User: The target is a bacterial DUF6504 domain-containing protein.

Target sequence: MLKKKMQVYSEKIEVTTEGEPLRPTSFTWREQNFKIERILRSWQDWKFPAGAPHRKTWRLRRHRTYFVVEATDGRTFEIYMDRKPPEPTWILYRELGN

Starting binder: QDIYDGMNEFQQAMYNGQNYYYQGGSAYEQQIERQFFATAQQFYATYDQLLEAEEEEDEELIEELEEQLDELEEELDYLFRLLQ

Computed backbone of the complex, before any changes:
């Protein structure tokens, strides 16, 4: 039997943000709400996606802000906000093991 | 002074991500990061305007906005290099 594998989802989610400065405090995934206990890591990803055209412009880059979050149930998720015009969206990229 | 005035919820979330990324950085590094994200906000606003101008087929505005985006992209390249 294989050990637990990392689950990649890449699914749109709804995120609640609060505070000043704003931070994610909960998200809804597959009709279940997860309260965020803490943010473990955050970073920006401006890299070009694989297969990007030869012309390397800022319009072709990723415009993502990642958060690794621990939910109150102890599960850990990697989510990101994608600021690509016209509307930013939130994505649950994967659930992390440990 | 109130950087959050006029920012929607998603723009403020992006600004928060900036703060987490450079926690503990020097005052100089924090200043460059703030300039970078301020320039990125201008880039997003100008790009949104370009998409609208293209939909309206306003060729004069399209040309002006593309020139502005070129300048913003040069500034983004410069600031990004400093953050590396």

Advisor: All structures and effects described here are computed predictions, with no binding measurements behind them.

User: What happens on changing the binder's leucine 69 to isoleucine and glutamate 73 to alanine?

Advisor: The pair is predicted to be severely damaging, leaving no reliable pose. Glu73 lies against target Trp58, hydrogen-bonds to its backbone and forms a salt bridge with target Arg59, which Leu69 grazes. Alanine's side chain can make neither polar contact, though either change could be responsible.

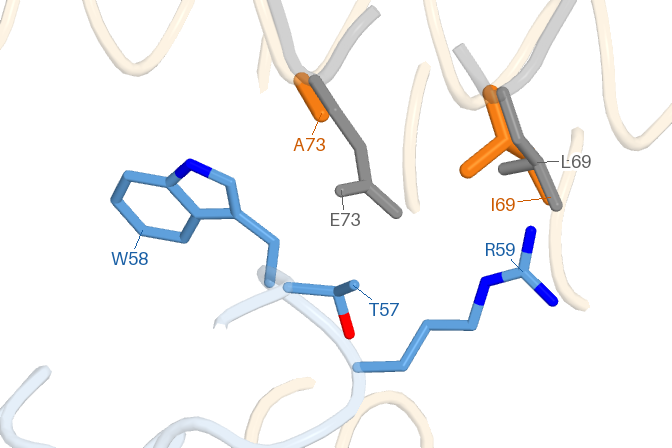
Leucine 69 to isoleucine and glutamate 73 to alanine near target Trp58 and Arg59, with old side chains gray, new ones orange and target residues blue. Only one of the repeated predictions is pictured each time, with dashes for its possible hydrogen bonds; only those that persist from model to model count as bonds in the text.

User: And tyrosine 4 to tryptophan with alanine 13 to tryptophan?

Advisor: This is computed to be unfavorable. Unlike Tyr4, Trp4 reaches from its loop to a target patch including Leu22, Ile39 and Phe67, while Trp13 loses alanine's light touch on Leu22. The binder shifts, parting its Phe37 from target Trp46, and such losses may outweigh the new packing.

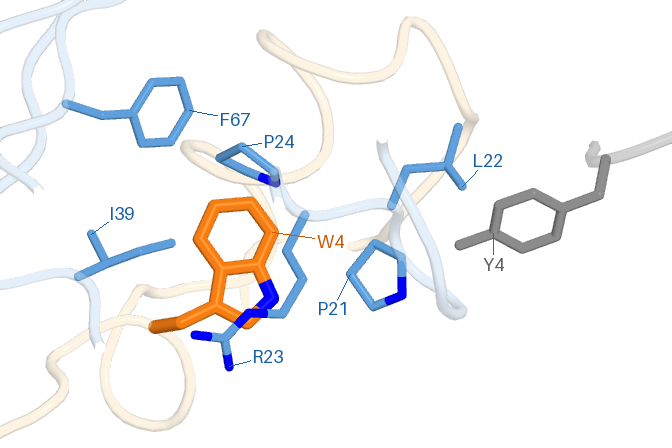
Tyrosine 4 to tryptophan near target Leu22, Ile39 and Phe67.

User: What about leucine 51 to isoleucine and leucine 69 to lysine?

Advisor: They are predicted to weaken binding greatly, and no dependable pose emerges. Isoleucine may fit target Pro85 less well than Leu51 does, and lysine may repel target Arg59.

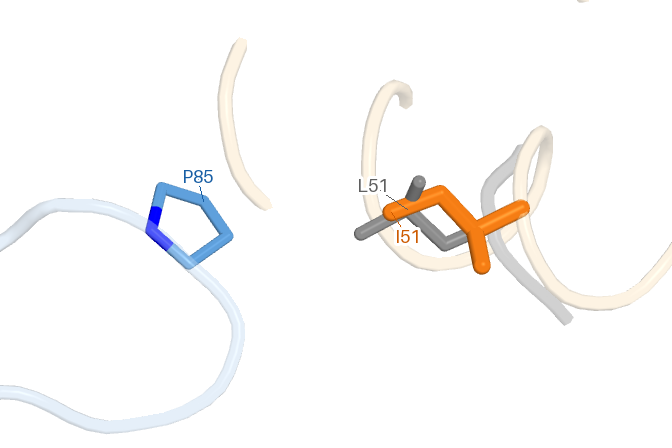
Leucine 51 to isoleucine beside target Pro85.

User: Tyrosine 21 to phenylalanine and leucine 76 to isoleucine?

Advisor: This round is computed to be highly unfavorable, with the binder's placement uncertain. Tyr21 only brushes target Ser42, whereas Leu76 rests on target Trp58, a fit that different branching might disturb.

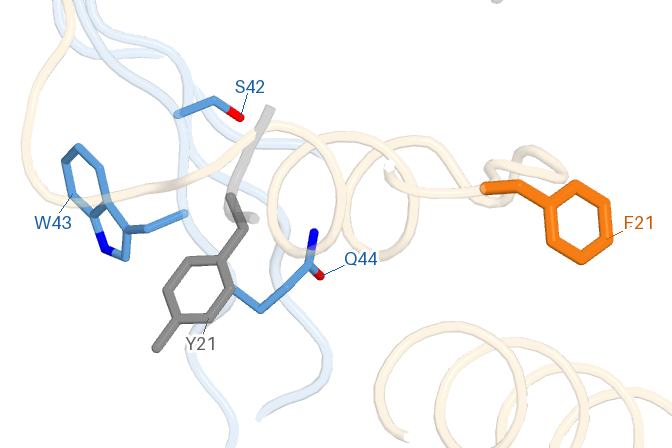
Tyrosine 21 to phenylalanine near target Ser42 and Gln44.

User: Tyrosine 21 to methionine and leucine 69 to phenylalanine?

Advisor: Together they are predicted to be very damaging, yielding no credible pose. The original residues merely skim target Ser42 and Arg59, so the contacts don't explain it.

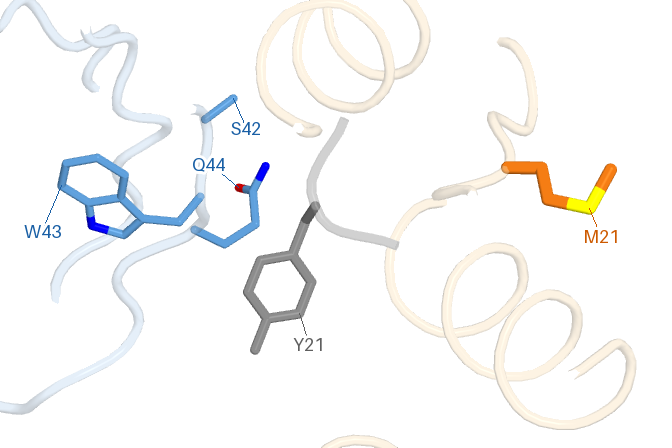
Tyrosine 21 to methionine near target Ser42 and Gln44.

User: How about asparagine 19 to methionine and leucine 76 to phenylalanine?

Advisor: Binding is predicted to weaken sharply, with no trustworthy pose. Asn19 hardly reaches target Pro21, while a ring replacing Leu76 could crowd target Trp58.

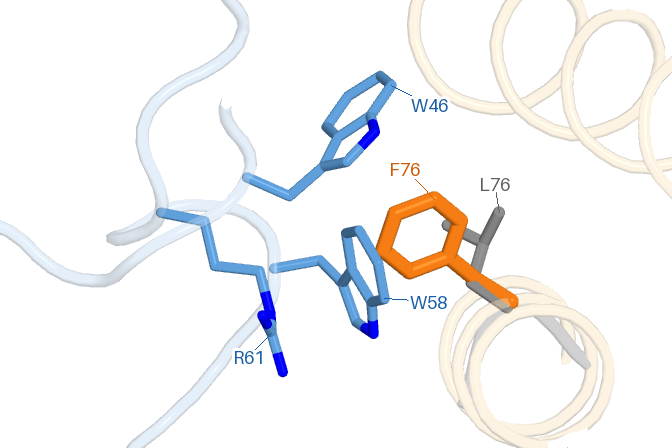
Leucine 76 to phenylalanine near target Trp46 and Trp58.

User: Phenylalanine 10 to tyrosine and tyrosine 47 to tryptophan?

Advisor: The pair is predicted to be advantageous, replacing the starting binder as the best design so far. Position 10 keeps target Pro88 and trades Trp90 for Pro85. Trp47 retains target Arg59 and Pro85 and adds Lys84; its broader ring plausibly suits the proline and those long side chains. Binder Tyr21 and Leu69 also settle against target Gln44 and Arg59, respectively. Neither change can be credited alone.

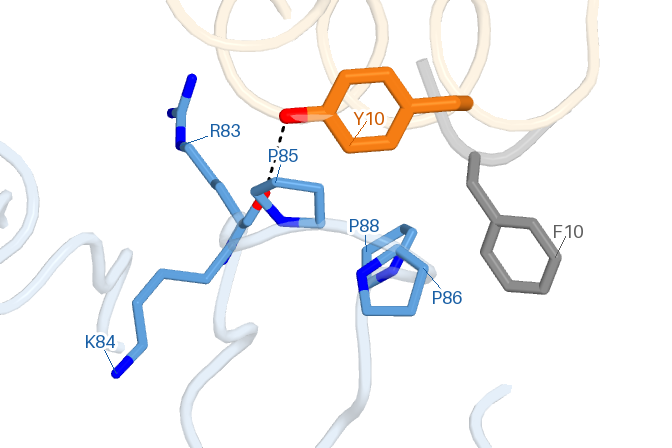
Phenylalanine 10 to tyrosine near target Pro85 and Pro88.

User: From there, tyrosine 20 to tryptophan and glutamate 73 to tyrosine?

Advisor: That is computed to be strongly unfavorable, and the binder cannot be placed reliably. Tyr20 nestles among target residues including Leu22, Phe67 and Trp90, where tryptophan may not fit. Tyr73 removes the carboxylate that engages target Trp58 and Arg59.

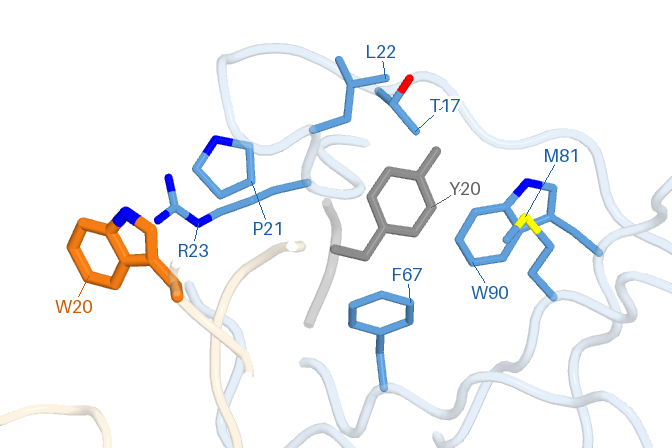
Tyrosine 20 to tryptophan near target Leu22, Phe67 and Trp90.

User: Leucine 76 to alanine with phenylalanine 80 to tryptophan?

Advisor: These are predicted to be very damaging. Both positions leave target Trp58 as the binder shifts: Ala76 meets target Trp46, and Trp80 lies against target Gln44, Trp46 and Lys47, hydrogen-bonding to the Gln44 backbone. Binder Phe36 also loses Trp58, suggesting that the new contacts cannot replace packing around that ring.

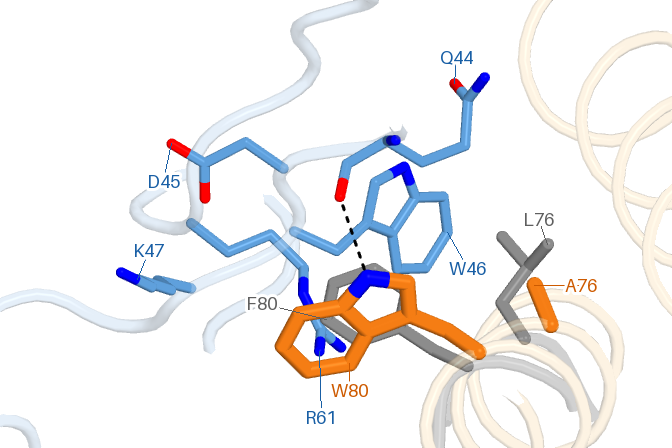
Leucine 76 to alanine and phenylalanine 80 to tryptophan near target Gln44, Trp46 and Lys47.

User: What of leucine 51 to histidine and aspartate 77 to methionine?

Advisor: They are predicted to weaken binding substantially, and the binder adopts a different pose. His51 keeps target Pro85 and adds Pro86. Met77 only grazes target Arg61 and loses aspartate's hydrogen bond to Trp58, which may help orient the binder.

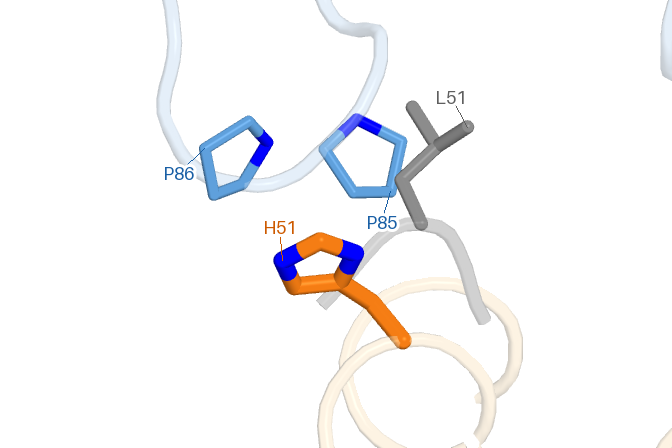
Leucine 51 to histidine beside target Pro85 and Pro86.

User: Tyrosine 44 to phenylalanine and leucine 76 to histidine?

Advisor: The result is computed to be highly unfavorable, without a dependable pose. Tyr44 sits against target His63 and Arg83 and hydrogen-bonds to His63, presumably through the hydroxyl that phenylalanine lacks. His76 puts a polar ring where leucine meets target Trp58. Either could matter.

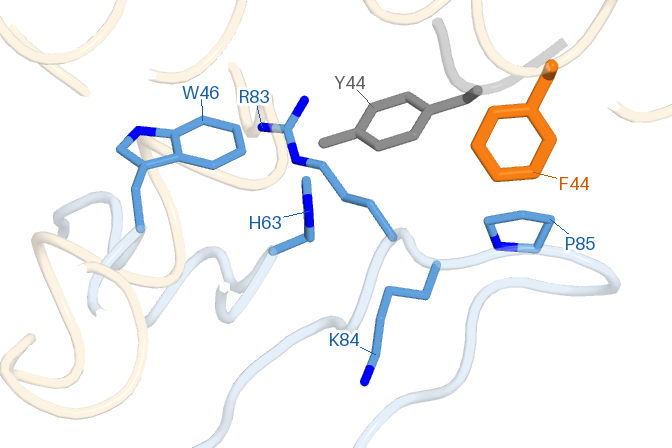
Tyrosine 44 to phenylalanine near target His63 and Arg83.

User: Tyrosine 20 to asparagine and leucine 69 to phenylalanine?

Advisor: These are predicted to be tolerated, with no clear gain, so they are not carried forward. Asn20 gives up the target patch around Leu22 and Phe67, while Phe69 leans on target Arg59 as leucine does. The pose shifts, binder Trp47 gains target His63, and binder Glu73 loses its salt bridge. That bridge and the Tyr20 contacts may therefore be dispensable.

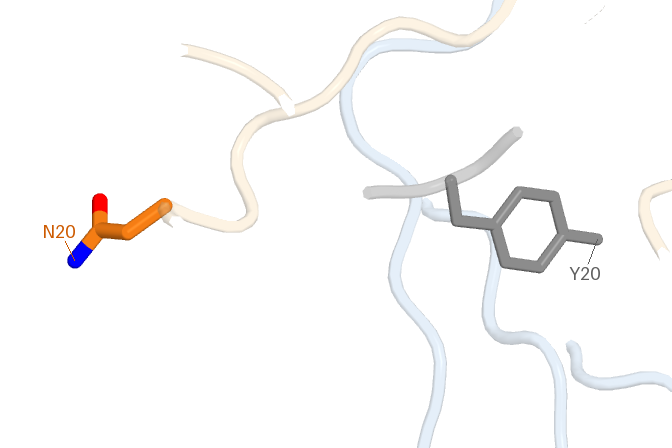
Tyrosine 20 to asparagine, with no target residue close enough to draw.

User: Tyrosine 44 to histidine and phenylalanine 80 to glutamine?

Advisor: This round is predicted to be severely damaging, with no reliable placement. Histidine may be too short to reproduce tyrosine's hydrogen bond to target His63, and polar glutamine removes the ring that Phe80 lays against target Trp46 and Trp58.

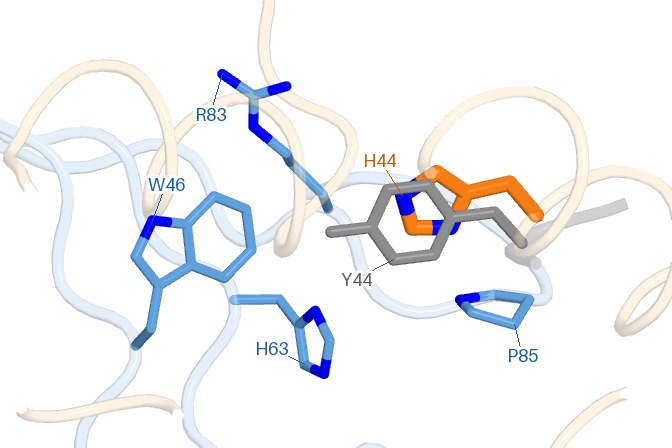
Tyrosine 44 to histidine near target His63 and Arg83.

User: Aspartate 48 to glutamate and glutamate 73 to aspartate?

Advisor: This pair is predicted to strengthen binding, and both changes join the best design so far. Asp73 keeps the packing against target Thr57 and Trp58 and the backbone hydrogen bond, but not the Arg59 salt bridge. Glu48 only brushes target Pro85 and Pro86, whereas Asp48 rests on Pro85. Binder Trp47 gains target His63, while binder Tyr20 leaves target Leu22 and Phe67. A shorter acid might seat its helix better, but the contacts don't clearly explain the gain.

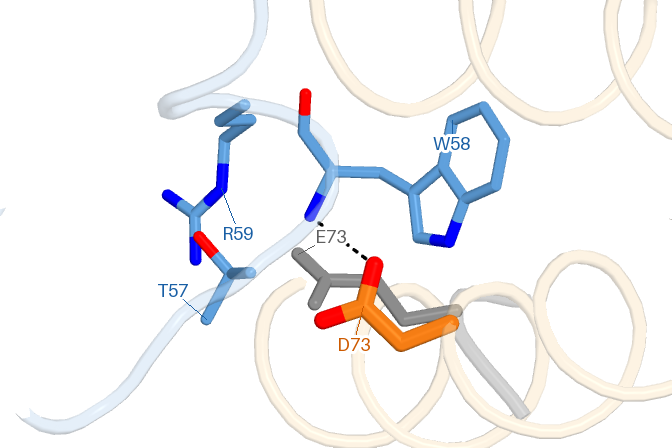
Glutamate 73 to aspartate near target Thr57, Trp58 and Arg59.

User: Asparagine 16 to phenylalanine and aspartate 70 to tryptophan?

Advisor: The combination is computed to be very unfavorable. Neither original residue touches the target steadily, nor does Phe16, but Trp70 reaches target Lys56, Thr57 and Trp58. Its bulk may drive the accompanying shift, in which binder Phe36 leaves target Trp58, and binder Phe43 and Leu69 leave target Arg59.

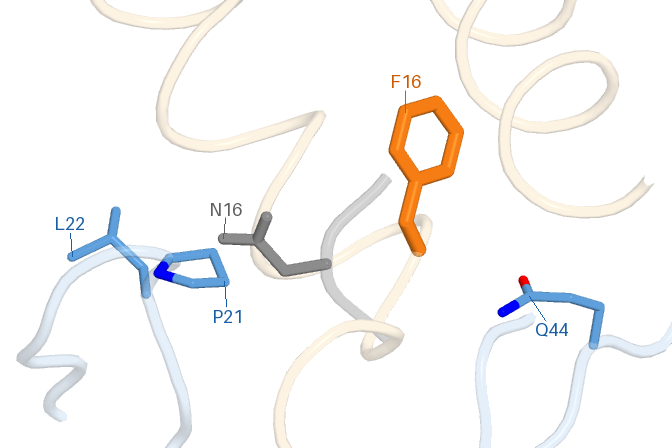
Asparagine 16 to phenylalanine near target Pro21, Leu22 and Gln44.

User: Tyrosine 10 to phenylalanine and tyrosine 44 to lysine?

Advisor: They are predicted to weaken binding greatly, and the pose shifts. Neither ring at position 10 now makes steady contact with the target, so the likelier cause is Lys44, which loses the packing and hydrogen bond with target His63 and only skims Arg83.

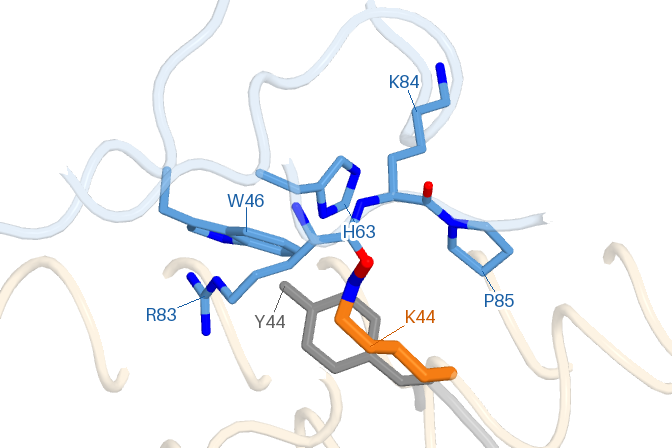
Tyrosine 44 to lysine near target His63 and Arg83.

User: Which design is best overall?

Advisor: It combines phenylalanine 10 to tyrosine, tyrosine 47 to tryptophan, aspartate 48 to glutamate and glutamate 73 to aspartate. It is computed to be far more favorable than the starting binder, with a confidently predicted interface.

Final binder: QDIYDGMNEYQQAMYNGQNYYYQGGSAYEQQIERQFFATAQQFYATWEQLLEAEEEEDEELIEELEEQLDELDEELDYLFRLLQ

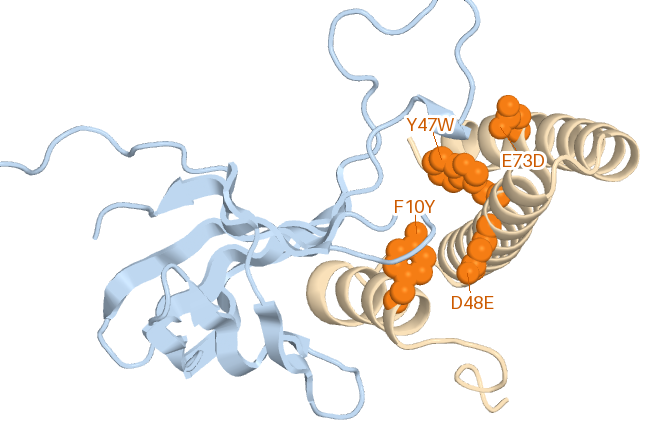
The final complex, with the target pale blue, the binder pale orange and the changed side chains as orange spheres.

User: What does this target want from a binder?

Advisor: The predictions favor an interface carried by the binder's second and third helices. Nonpolar Phe36, Phe43, Leu76 and Phe80 surround target Trp58, while aspartates at 73 and 77 hydrogen-bond to it. Tyr44 supplies a ring and a hydrogen bond for target His63. A broad aromatic, Trp47, spans target Arg59, His63, Lys84 and Pro85, with binder Leu51 also against that proline. Binder Leu69 and Glu66 offer target Arg59 packing and a salt bridge.

Because the changes come in pairs, individual blame is uncertain, but the predictions argue against replacing binder Tyr21, Tyr44, Leu51, Leu76 or Phe80, or removing the acids at 73 and 77. They also disfavor bulky additions that gain new contacts while displacing the packing around target Trp46, Trp58 and Arg59.